# Tuning a minibinder against a DinB family protein

The target is a DinB family protein from a Nitrospirota bacterium.

Target sequence: MPTFEGTKLSESIRAKTSEMRTLCSTMSEETASRAPAGRWSPKQIISHLCGPDGIGFMPALRSILELDTPLLDITAEDPFFTERRSRMPMKDLLAEFEQEYLLMADLIAAATEEDLARKARIPLFKDTPLGENPTLATFVGALGEWHMDFHMNHMKEILQAVGTEGGKAS

Starting binder: DDDENYTPEEIRRRMAYVREFIEEIRSFIRYMRKKGLLNEDHLRRLRRMIERLRQRLERLRRMLEQ

This is the structural model for those sequences.
């Protein structure tokens, strides 16, 4: 019932999640909260990856398994950085992030070939090569691999910018 | 009235969100082009999305100056 495609995608997501956690695990709270020159802070990046506060992405993913072509009205430009998240220590926000992506990895690892081919309707993707009706496999790959890689590079760039601005209190 | 209630800090925060999303779309374009998966029609549509976001940035900038 598990597939080679789902297993490989799960392993990839787990590895990238671990890499992001390692990249962020030792930063001070001051560094994690600093938004250099009109950019995002490290906490805003992690918050964005967690998805909507209190919700995440797991309900959307489960709906693809449970419903025929559910409408997922995703807003892409939102870091979901609520007052609750702004007050969370970075270590706790990283734990929330890890939990979300490990759950996603578990879901895709257990998915059957039929599950992976199930589609959503995602208007945000209409004008992209992903298309308005991506499969579960395509959507999870976009979130867990490409989007993660983008924001891992984004995090590295922000950390360089914060270091260059002379935030050397540590 | 929603627009009238935004503080300058809230406006700046929204501008930063839009700027980063523009960069995300640009990164996506580069990625798909490198993979050979981006046709000219998709490129035009993604560039139009970026232009709409730039216009939203300009609107937010004008609100900040009020």
């Amino acid at each position: 019932m598990p597939t080679f495609e789902g297993t490989k995608l799960s392993e990839s997501i787990r590895a990238k999640t671990s890499e992001m956690r390692t990249l962020c695990s030792t930063m001070s709270e001051e560094t994690a909260s600093r938004a250099p020159a009109g950019r995002w802070s490290p906490k805003q990046i992690i918050s964005h990856l967690c998805g909507p506060d209190g919700i995440g992405f797991m309900p959307a993913l489960r709906s693809i398994l449970e419903l025929d072509t559910p409408l997922l009205d995703i807003t892409a430009e939102d870091p979901f950085f609520t007052e609750r998240r702004s007050r969370m220590p970075m270590k706790d926000l990283l734990a929330e992030f890890e939990q979300e992506y490990l759950l996603m990895a578990d879901l895709i690892a257990a998915a059957t070939e039929e599950d992976l081919a199930r589609k959503a309707r995602i208007p945000l993707f209409k004008d992209t090569p992903l298309g308005e009706n991506p499969t579960l496999a395509t959507f999870v790959g976009a979130l867990g691999e490409w989007h993660m890689d983008f924001h891992m590079n984004h995090m590295k760039e922000i950390l360089q910018a914060v270091g260059t601005e002379g935030g050397k209190a540590s | 009235d929603d627009d009238e209630n935004y503080t300058p800090e809230e406006i700046r925060r929204r501008m930063a969100y839009v700027r980063e999303f523009i960069e995300e779309i640009r990164s996506f374009i580069r990625y798909m082009r490198k993979k050979g998966l981006l046709n000219e029609d998709h490129l035009r549509r993604l560039r139009r999305m970026i232009e709409r976001l730039r216009q939203r940035l300009e609107r937010l900038r004008r609100m900040l100056e009020q």

All structures and binding outcomes here are a model's predictions, computed rather than measured.

## 1. What does F to L at position 28 do to the binder?

Prediction: The variant scores below the starting design, which remains the incumbent, or best design so far.

F28, in the binder's first helix, rests against the target's T128, P129, L130 and W146. Leucine is also hydrophobic, but smaller and without a flat ring, so it may cover this patch less well. The model cannot place the variant confidently, which leaves its contacts unknown.

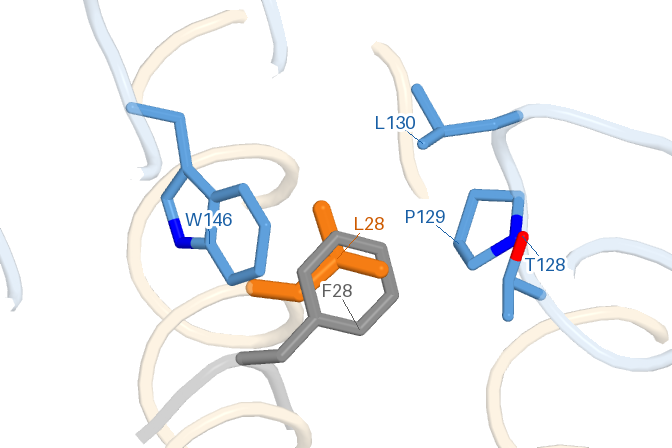
F to L at binder position 28 near target T128, P129, L130 and W146, with the old side chain gray, the new one orange and target residues blue. Throughout, dashed lines are the polar contacts of just the one model drawn; some don't hold up in repeat predictions, and the text doesn't count them.

## 2. How do E to R at position 20 and E to N at position 24 fare together?

Prediction: The pair falls far below the incumbent and is dropped.

Both glutamates lie in the first helix. E20 forms a salt bridge with target R39 and a hydrogen bond with H154, while E24 hydrogen-bonds to target H147 and touches F150. Arginine could repel R39, and asparagine has less reach than glutamate. No reliable complex emerges, and either mutation could be responsible.

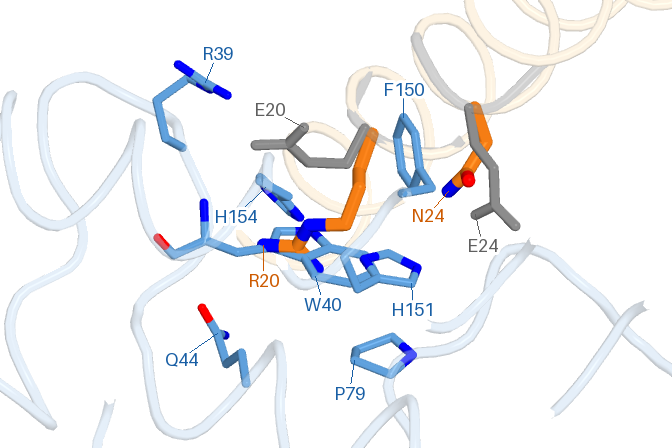
E to R at 20 and E to N at 24, overlaid on the earlier pose near target R39, F150, H151 and H154.

## 3. What happens with E to Y at position 20?

Prediction: The variant scores about level with the incumbent and is not kept.

Tyrosine gives up the salt bridge to target R39 and the hydrogen bond to H154, lying against F150 and H154 instead. The binder's R19 also loses its hydrogen bond to the backbone of target G38. The new packing may offset these losses, suggesting that position 20 need not be charged.

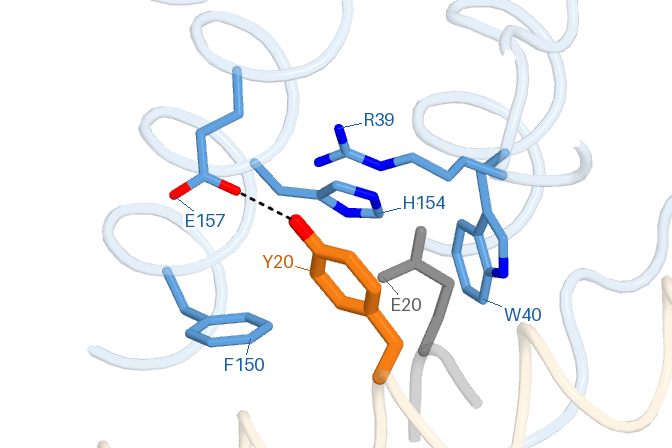
E to Y at 20, with target R39, W40, F150 and H154.

## 4. How does the model respond to E to W at position 23?

Prediction: Binding looks about as likely as before, so the incumbent stays.

E23, in the first helix, only grazes target F150, whereas tryptophan settles against it. Elsewhere, binder E20 gains contact with target R39, and L38, in the binder's connecting loop, loses contact with target P129. The extra aromatic surface brings no net benefit.

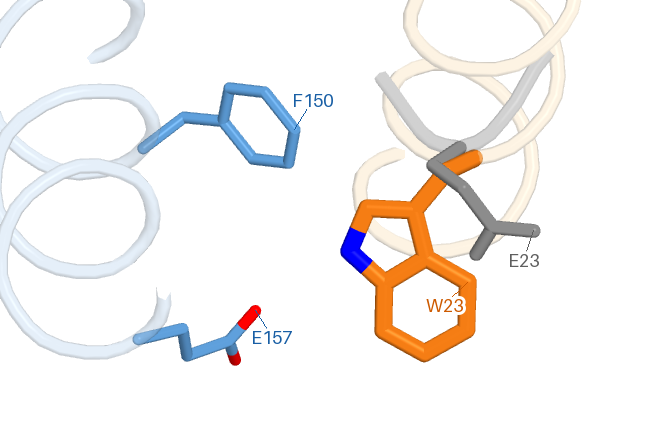
E to W at 23, with target F150 and E157.

## 5. What comes of E to W at position 20 with Y to L at position 31?

Prediction: This variant badly underperforms in silico and is set aside.

The mutations remove E20's polar bonds to target R39 and H154, along with the first-helix Y31 ring that leans on target W146. Tyrosine was tolerated at 20, but tryptophan may be too bulky, or leucine may be a poor partner for W146. The binder's placement is uncertain, and the two effects cannot be separated.

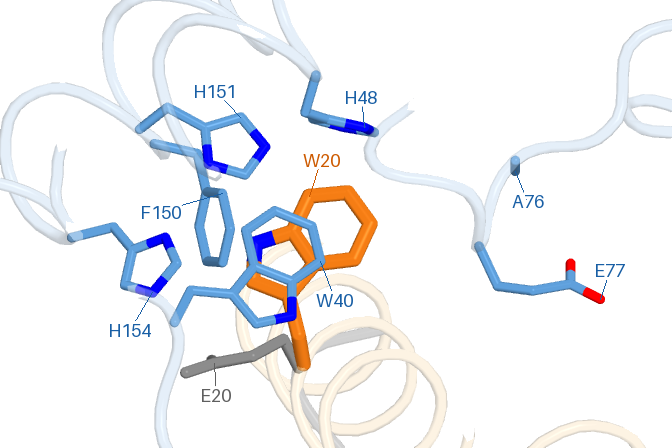
E to W at 20, overlaid on the earlier pose near target W40, H48, F150, H151 and H154.

## 6. Where do E to D at position 20 and E to Y at position 24 leave the design?

Prediction: The model rates the variant less likely to bind, and the incumbent holds.

Aspartate keeps the charge that E20 offers target R39, but is shorter and less suited to a helix. Tyrosine puts a large ring where E24 hydrogen-bonds to target H147. Either could disturb the fit, though there is no dependable structure to check.

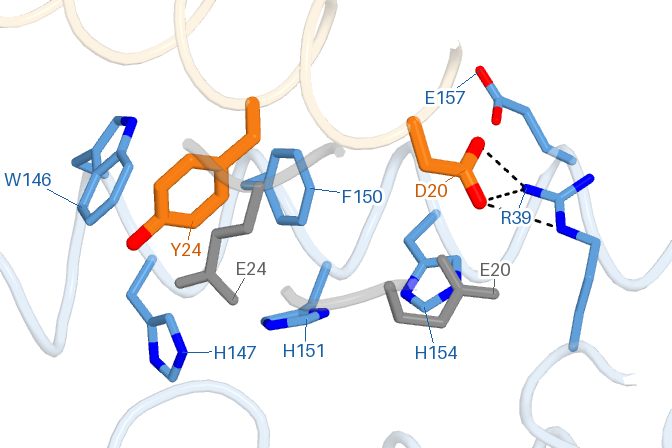
E to D at 20 and E to Y at 24, with target R39, H147, F150 and H154.

## 7. What is the effect of S to I at position 27 plus R to N at position 45?

Prediction: Together they score below the incumbent, and neither is retained.

The small S27, in the first helix, sits against target F150. R45, in the second helix, forms a salt bridge with target D127. Branched isoleucine might crowd F150, and neutral asparagine cannot make that bridge. Both explanations are tentative, since the model finds no convincing binding mode.

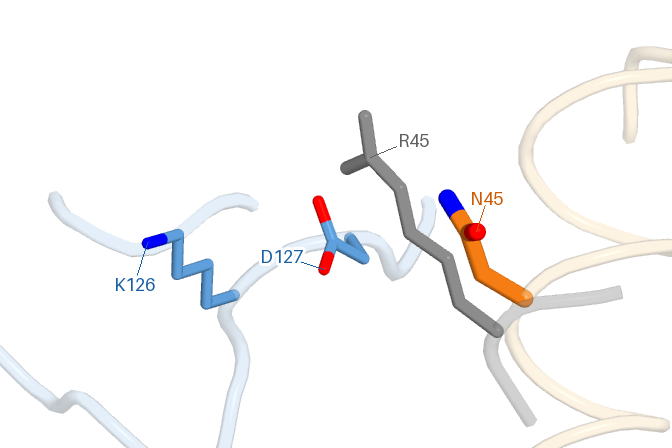
R to N at 45, with target K126 and D127.

## 8. How do Y to F at position 17 and F to Y at position 28 play out?

Prediction: The variant underperforms the incumbent in silico and is discarded.

In effect, a hydroxyl group moves along the first helix. It leaves Y17, which contacts target W40 and P79, and appears on the ring facing target L130 and W146. Burying a hydroxyl in that greasy patch could be costly, but with an uncertain pose and two mutations, the cause stays open.

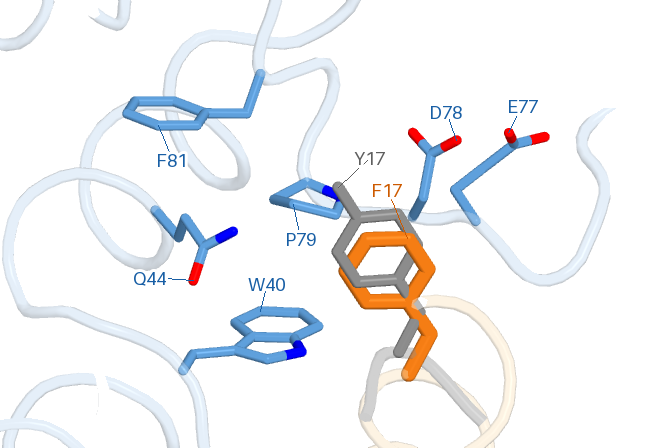
Y to F at 17, with target W40, E77, D78 and P79.

## 9. What follows from F to Y at position 21 and M to F at position 32?

Prediction: The two designs score much the same, and the incumbent continues.

Both first-helix positions broaden their contacts. Y21 keeps target A76 and adds E77, while F32 keeps target P129 and adds L130. Meanwhile, binder R56 loses its salt bridge to E77. The rings appear to be accommodated, with gains and losses perhaps cancelling.

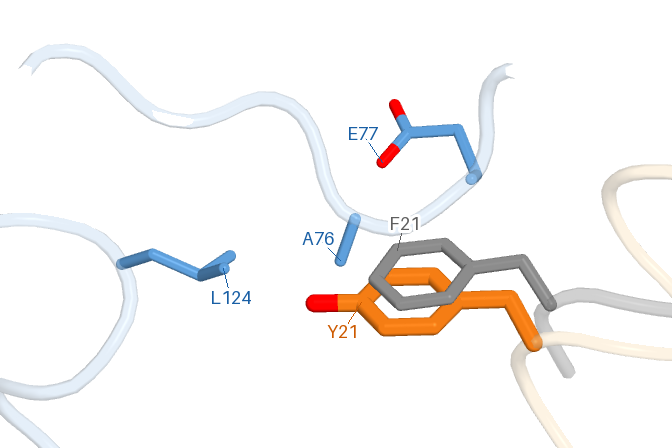
F to Y at 21, with target A76, E77 and L124.

## 10. How does the binder fare with A to I at position 16 and H to Y at position 42?

Prediction: The variant scores above the incumbent and replaces it, carrying both mutations forward.

In the first helix, A16 only brushes the target loop of G38, R39 and W40, while isoleucine presses against G38 and R39. In the second helix, Y42 retains histidine's contacts with target T128 and P129 and also reaches D127.

Binder R19 loses its hydrogen bond to G38, and E20 no longer packs against target H154. Fuller coverage of the two target loops plausibly outweighs this, although neither mutation can be credited alone.

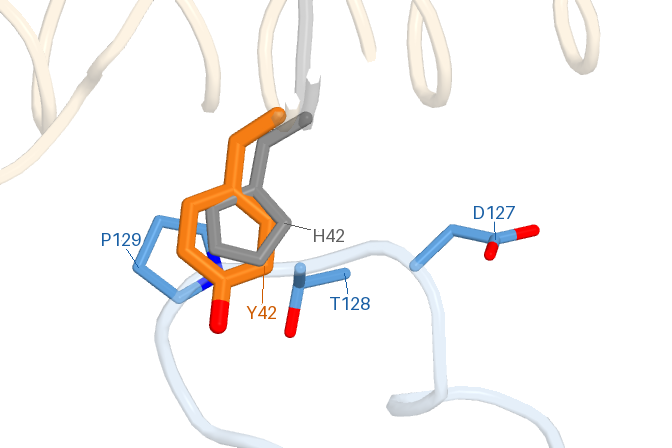
H to Y at 42, with target D127, T128 and P129.

## 11. What does M to D at position 32 do?

Prediction: The model finds binding far less likely, so methionine stays.

Binder M32 lies against the nonpolar ring of target P129, and phenylalanine was accommodated here in variant 9. Aspartate is short, charged and costly to strip of water. The variant has no well-defined pose, but the result suggests that this spot needs a hydrophobic side chain.

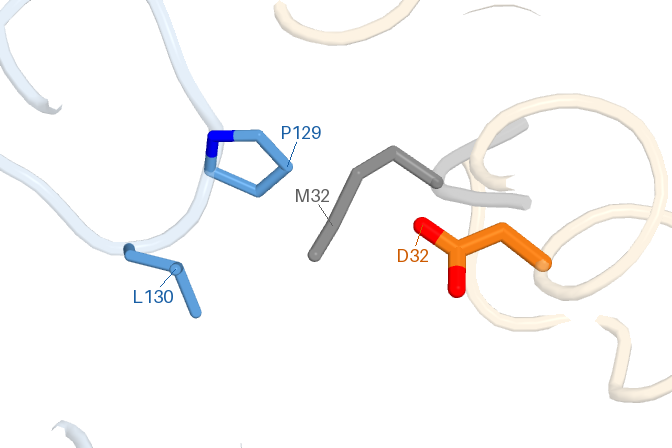
M to D at 32, with target P129 and L130.

## 12. What about E to V at position 20?

Prediction: Valine outperforms glutamate in silico, and the variant becomes the incumbent.

In the outgoing design, E20 bridges to target R39, touches W40, and hydrogen-bonds to H154 and the W40 backbone. Valine abandons the polar bonds and simply nestles against W40 and H154.

Its neighbors respond: binder E24 gains hydrogen bonds to target H48 and H151, and E23 meets F150, though F28 loses contact with P129. A compact nonpolar residue may let the helix seat more favorably against the target's histidines.

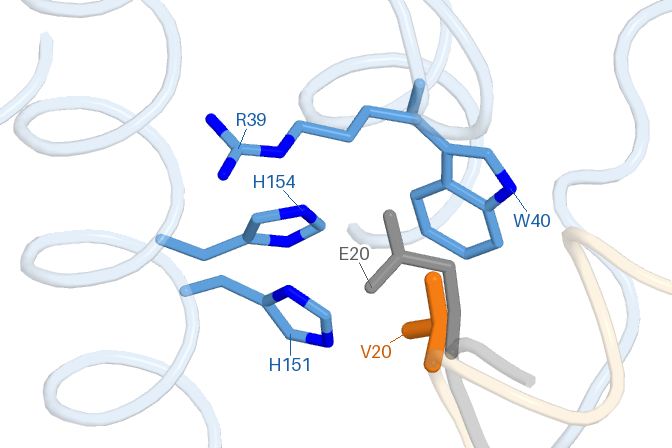
E to V at 20, with target R39, W40, H151 and H154.

## 13. How do V to P at position 20 and R to E at position 45 work out?

Prediction: The combination scores far below the incumbent and goes no further.

Binder V20 contacts target W40 and H154 from within a helix, where proline would break a backbone hydrogen bond. Glutamate at 45 replaces the positive partner of target D127 with another negative charge. Both are plausible liabilities, and the model yields no trustworthy complex.

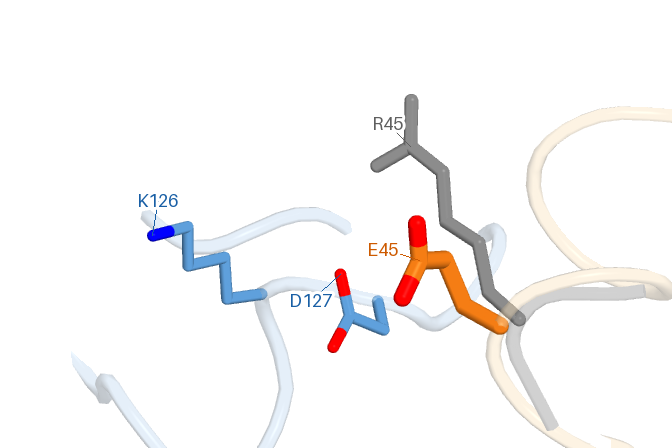
R to E at 45, overlaid on the earlier pose near target K126 and D127.

## 14. What happens with F to M at position 21?

Prediction: The variant is much less likely to bind, by the model, and phenylalanine is retained.

In the incumbent, F21 lies against the target loop at A76 and E77. Tyrosine was tolerated in variant 9, so a rigid ring may supply a shape that flexible methionine cannot. That remains an inference, as this variant cannot be positioned reliably.

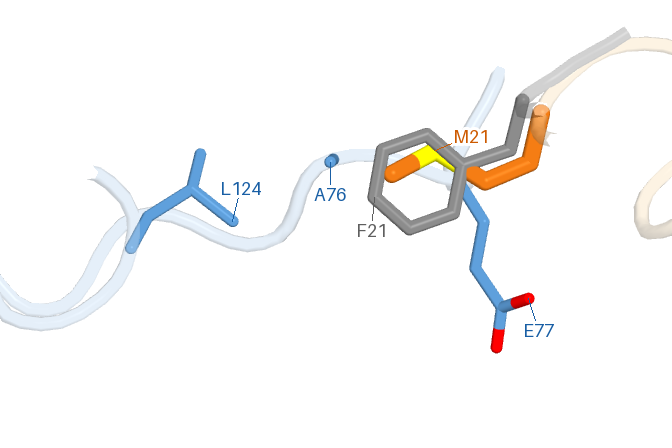
F to M at 21, with target A76, E77 and L124.

## 15. How does R to H at position 45 compare?

Prediction: It roughly ties with the incumbent, which keeps its arginine.

Histidine loses the salt bridge to target D127 but still rests against that residue, and it adds a hydrogen bond to the backbone of target K126. Binder F28 also regains contact with target P129. The salt bridge seems replaceable when other interactions compensate.

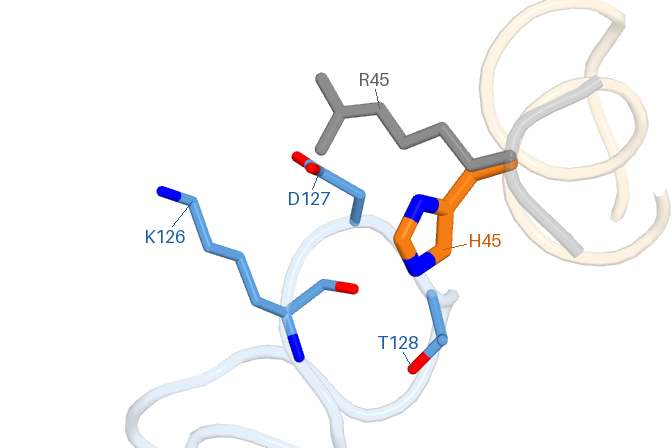
R to H at 45, with target K126, D127 and T128.

## 16. What comes of R to Y at position 19?

Prediction: Tyrosine underperforms arginine by a wide margin in silico and is not adopted.

Binder R19, in the first helix, only skims target G38 in the incumbent, and the variant has no credible pose. So light a contact does not explain so large a drop. Arginine's charge or its support of the helix might matter.

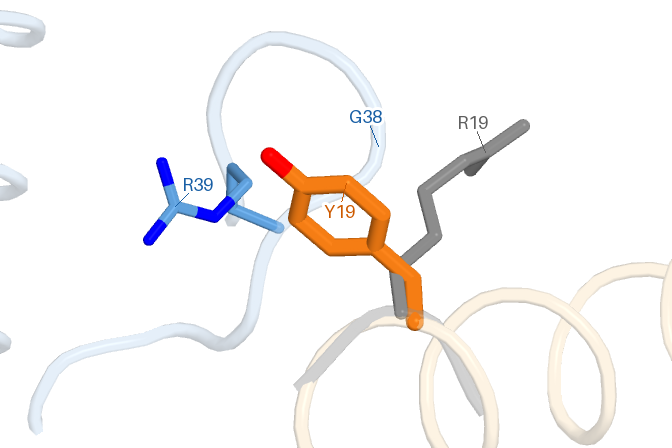
R to Y at 19, with target G38 and R39.

## 17. What is the effect of R to K at position 56?

Prediction: The model sees little difference, and the incumbent is unchanged.

From the binder's second helix, lysine forms the same salt bridge to target E77 that arginine does. Both are long and positively charged, which probably makes them interchangeable here.

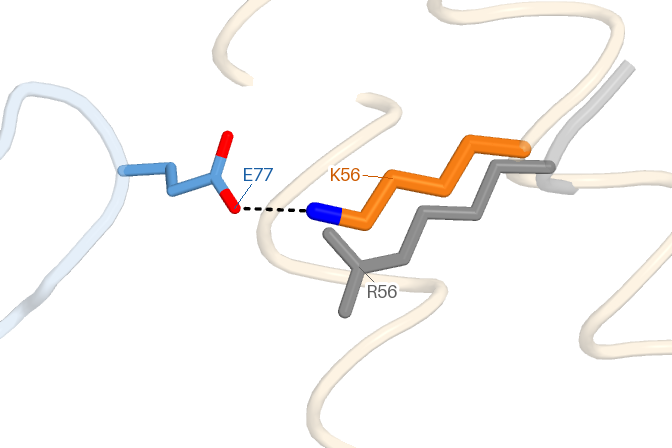
R to K at 56, with target E77.

## 18. Where do I to V at position 16 and Y to W at position 17 lead?

Prediction: By the model, this variant is more likely to bind, and it takes over as incumbent with both mutations.

Although smaller than isoleucine, V16 keeps contact with target G38 and R39 and adds W40. W17 preserves tyrosine's contacts with target W40 and P79, and its broader ring system extends to E77 and D78. The neighbors may fit these two loops better as a pair, but their separate contributions are untested.

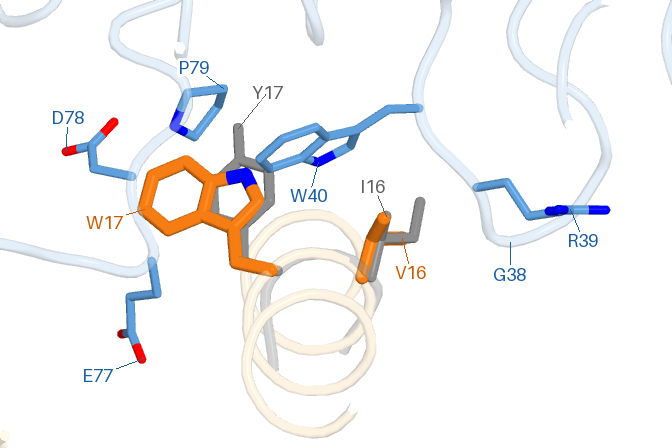
I to V at 16 and Y to W at 17, with target G38, R39, W40, E77, D78 and P79.

## 19. What does R to E at position 45 do on its own?

Prediction: The variant scores below the incumbent, so arginine remains.

Glutamate still touches target D127, but the salt bridge gives way to two negative charges close together. Binder F28 gains contact with target P129, while M32 loses L130. Since histidine was tolerated, repulsion is a likelier cause than the missing bridge alone. The drop is milder than in variant 13, hinting that proline added to that loss, though the incumbents differ.

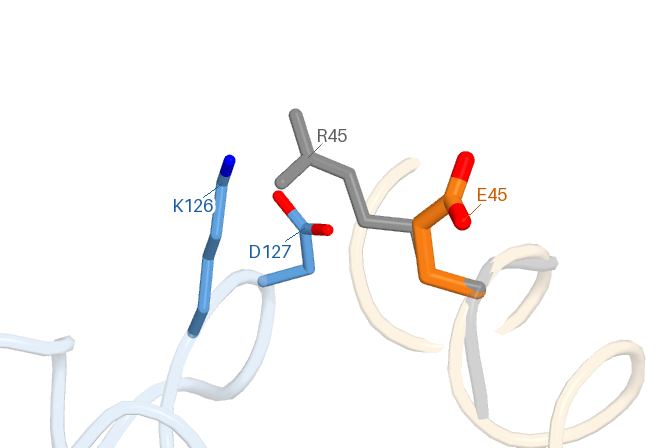
R to E at 45, with target K126 and D127.

## What this target wants from a binder

The best design is variant 18, which scores far above the start and has a confidently predicted interface. Its net mutations are A to V at position 16, Y to W at 17, E to V at 20 and H to Y at 42.

Final binder: DDDENYTPEEIRRRMVWVRVFIEEIRSFIRYMRKKGLLNEDYLRRLRRMIERLRQRLERLRRMLEQ

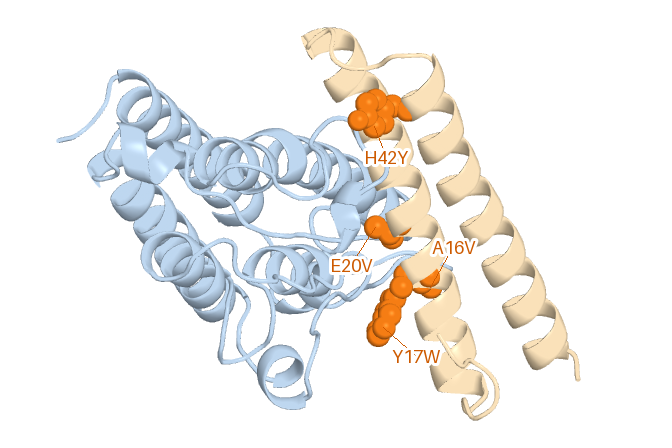
The final complex, with the target pale blue, the binder pale orange and side chains that differ from the start as orange spheres.

The binder's first helix carries most of the interface. Around target W40, the predictions favor compact hydrophobic residues at 16 and 20, a broad aromatic at 17 that spans to P79, and a ring at 21 against A76 and E77. Further along, they favor F28 and a hydrophobic residue at 32 against the target's T128 to L130 loop, with F28 and Y31 meeting W146.

Polar contacts complete the modelled fit. Binder E24 hydrogen-bonds to target H48 and H151, and S27 to W146. Both are reasonable to keep, though they, like Y31, were only changed alongside other mutations. The second helix supplies Y42 against target D127 to P129, arginine or histidine at 45 beside D127, and arginine or lysine at 56 opposite E77.

The predictions disfavor acidic residues at 32 and 45, leucine at 28, methionine at 21 and, probably, proline at 20. They also favor keeping R19, which hydrogen-bonds to the target's G38 backbone in the final model. Extra bulk at 23 offers no predicted gain, and at 20 a snug nonpolar fit is favored over a salt bridge.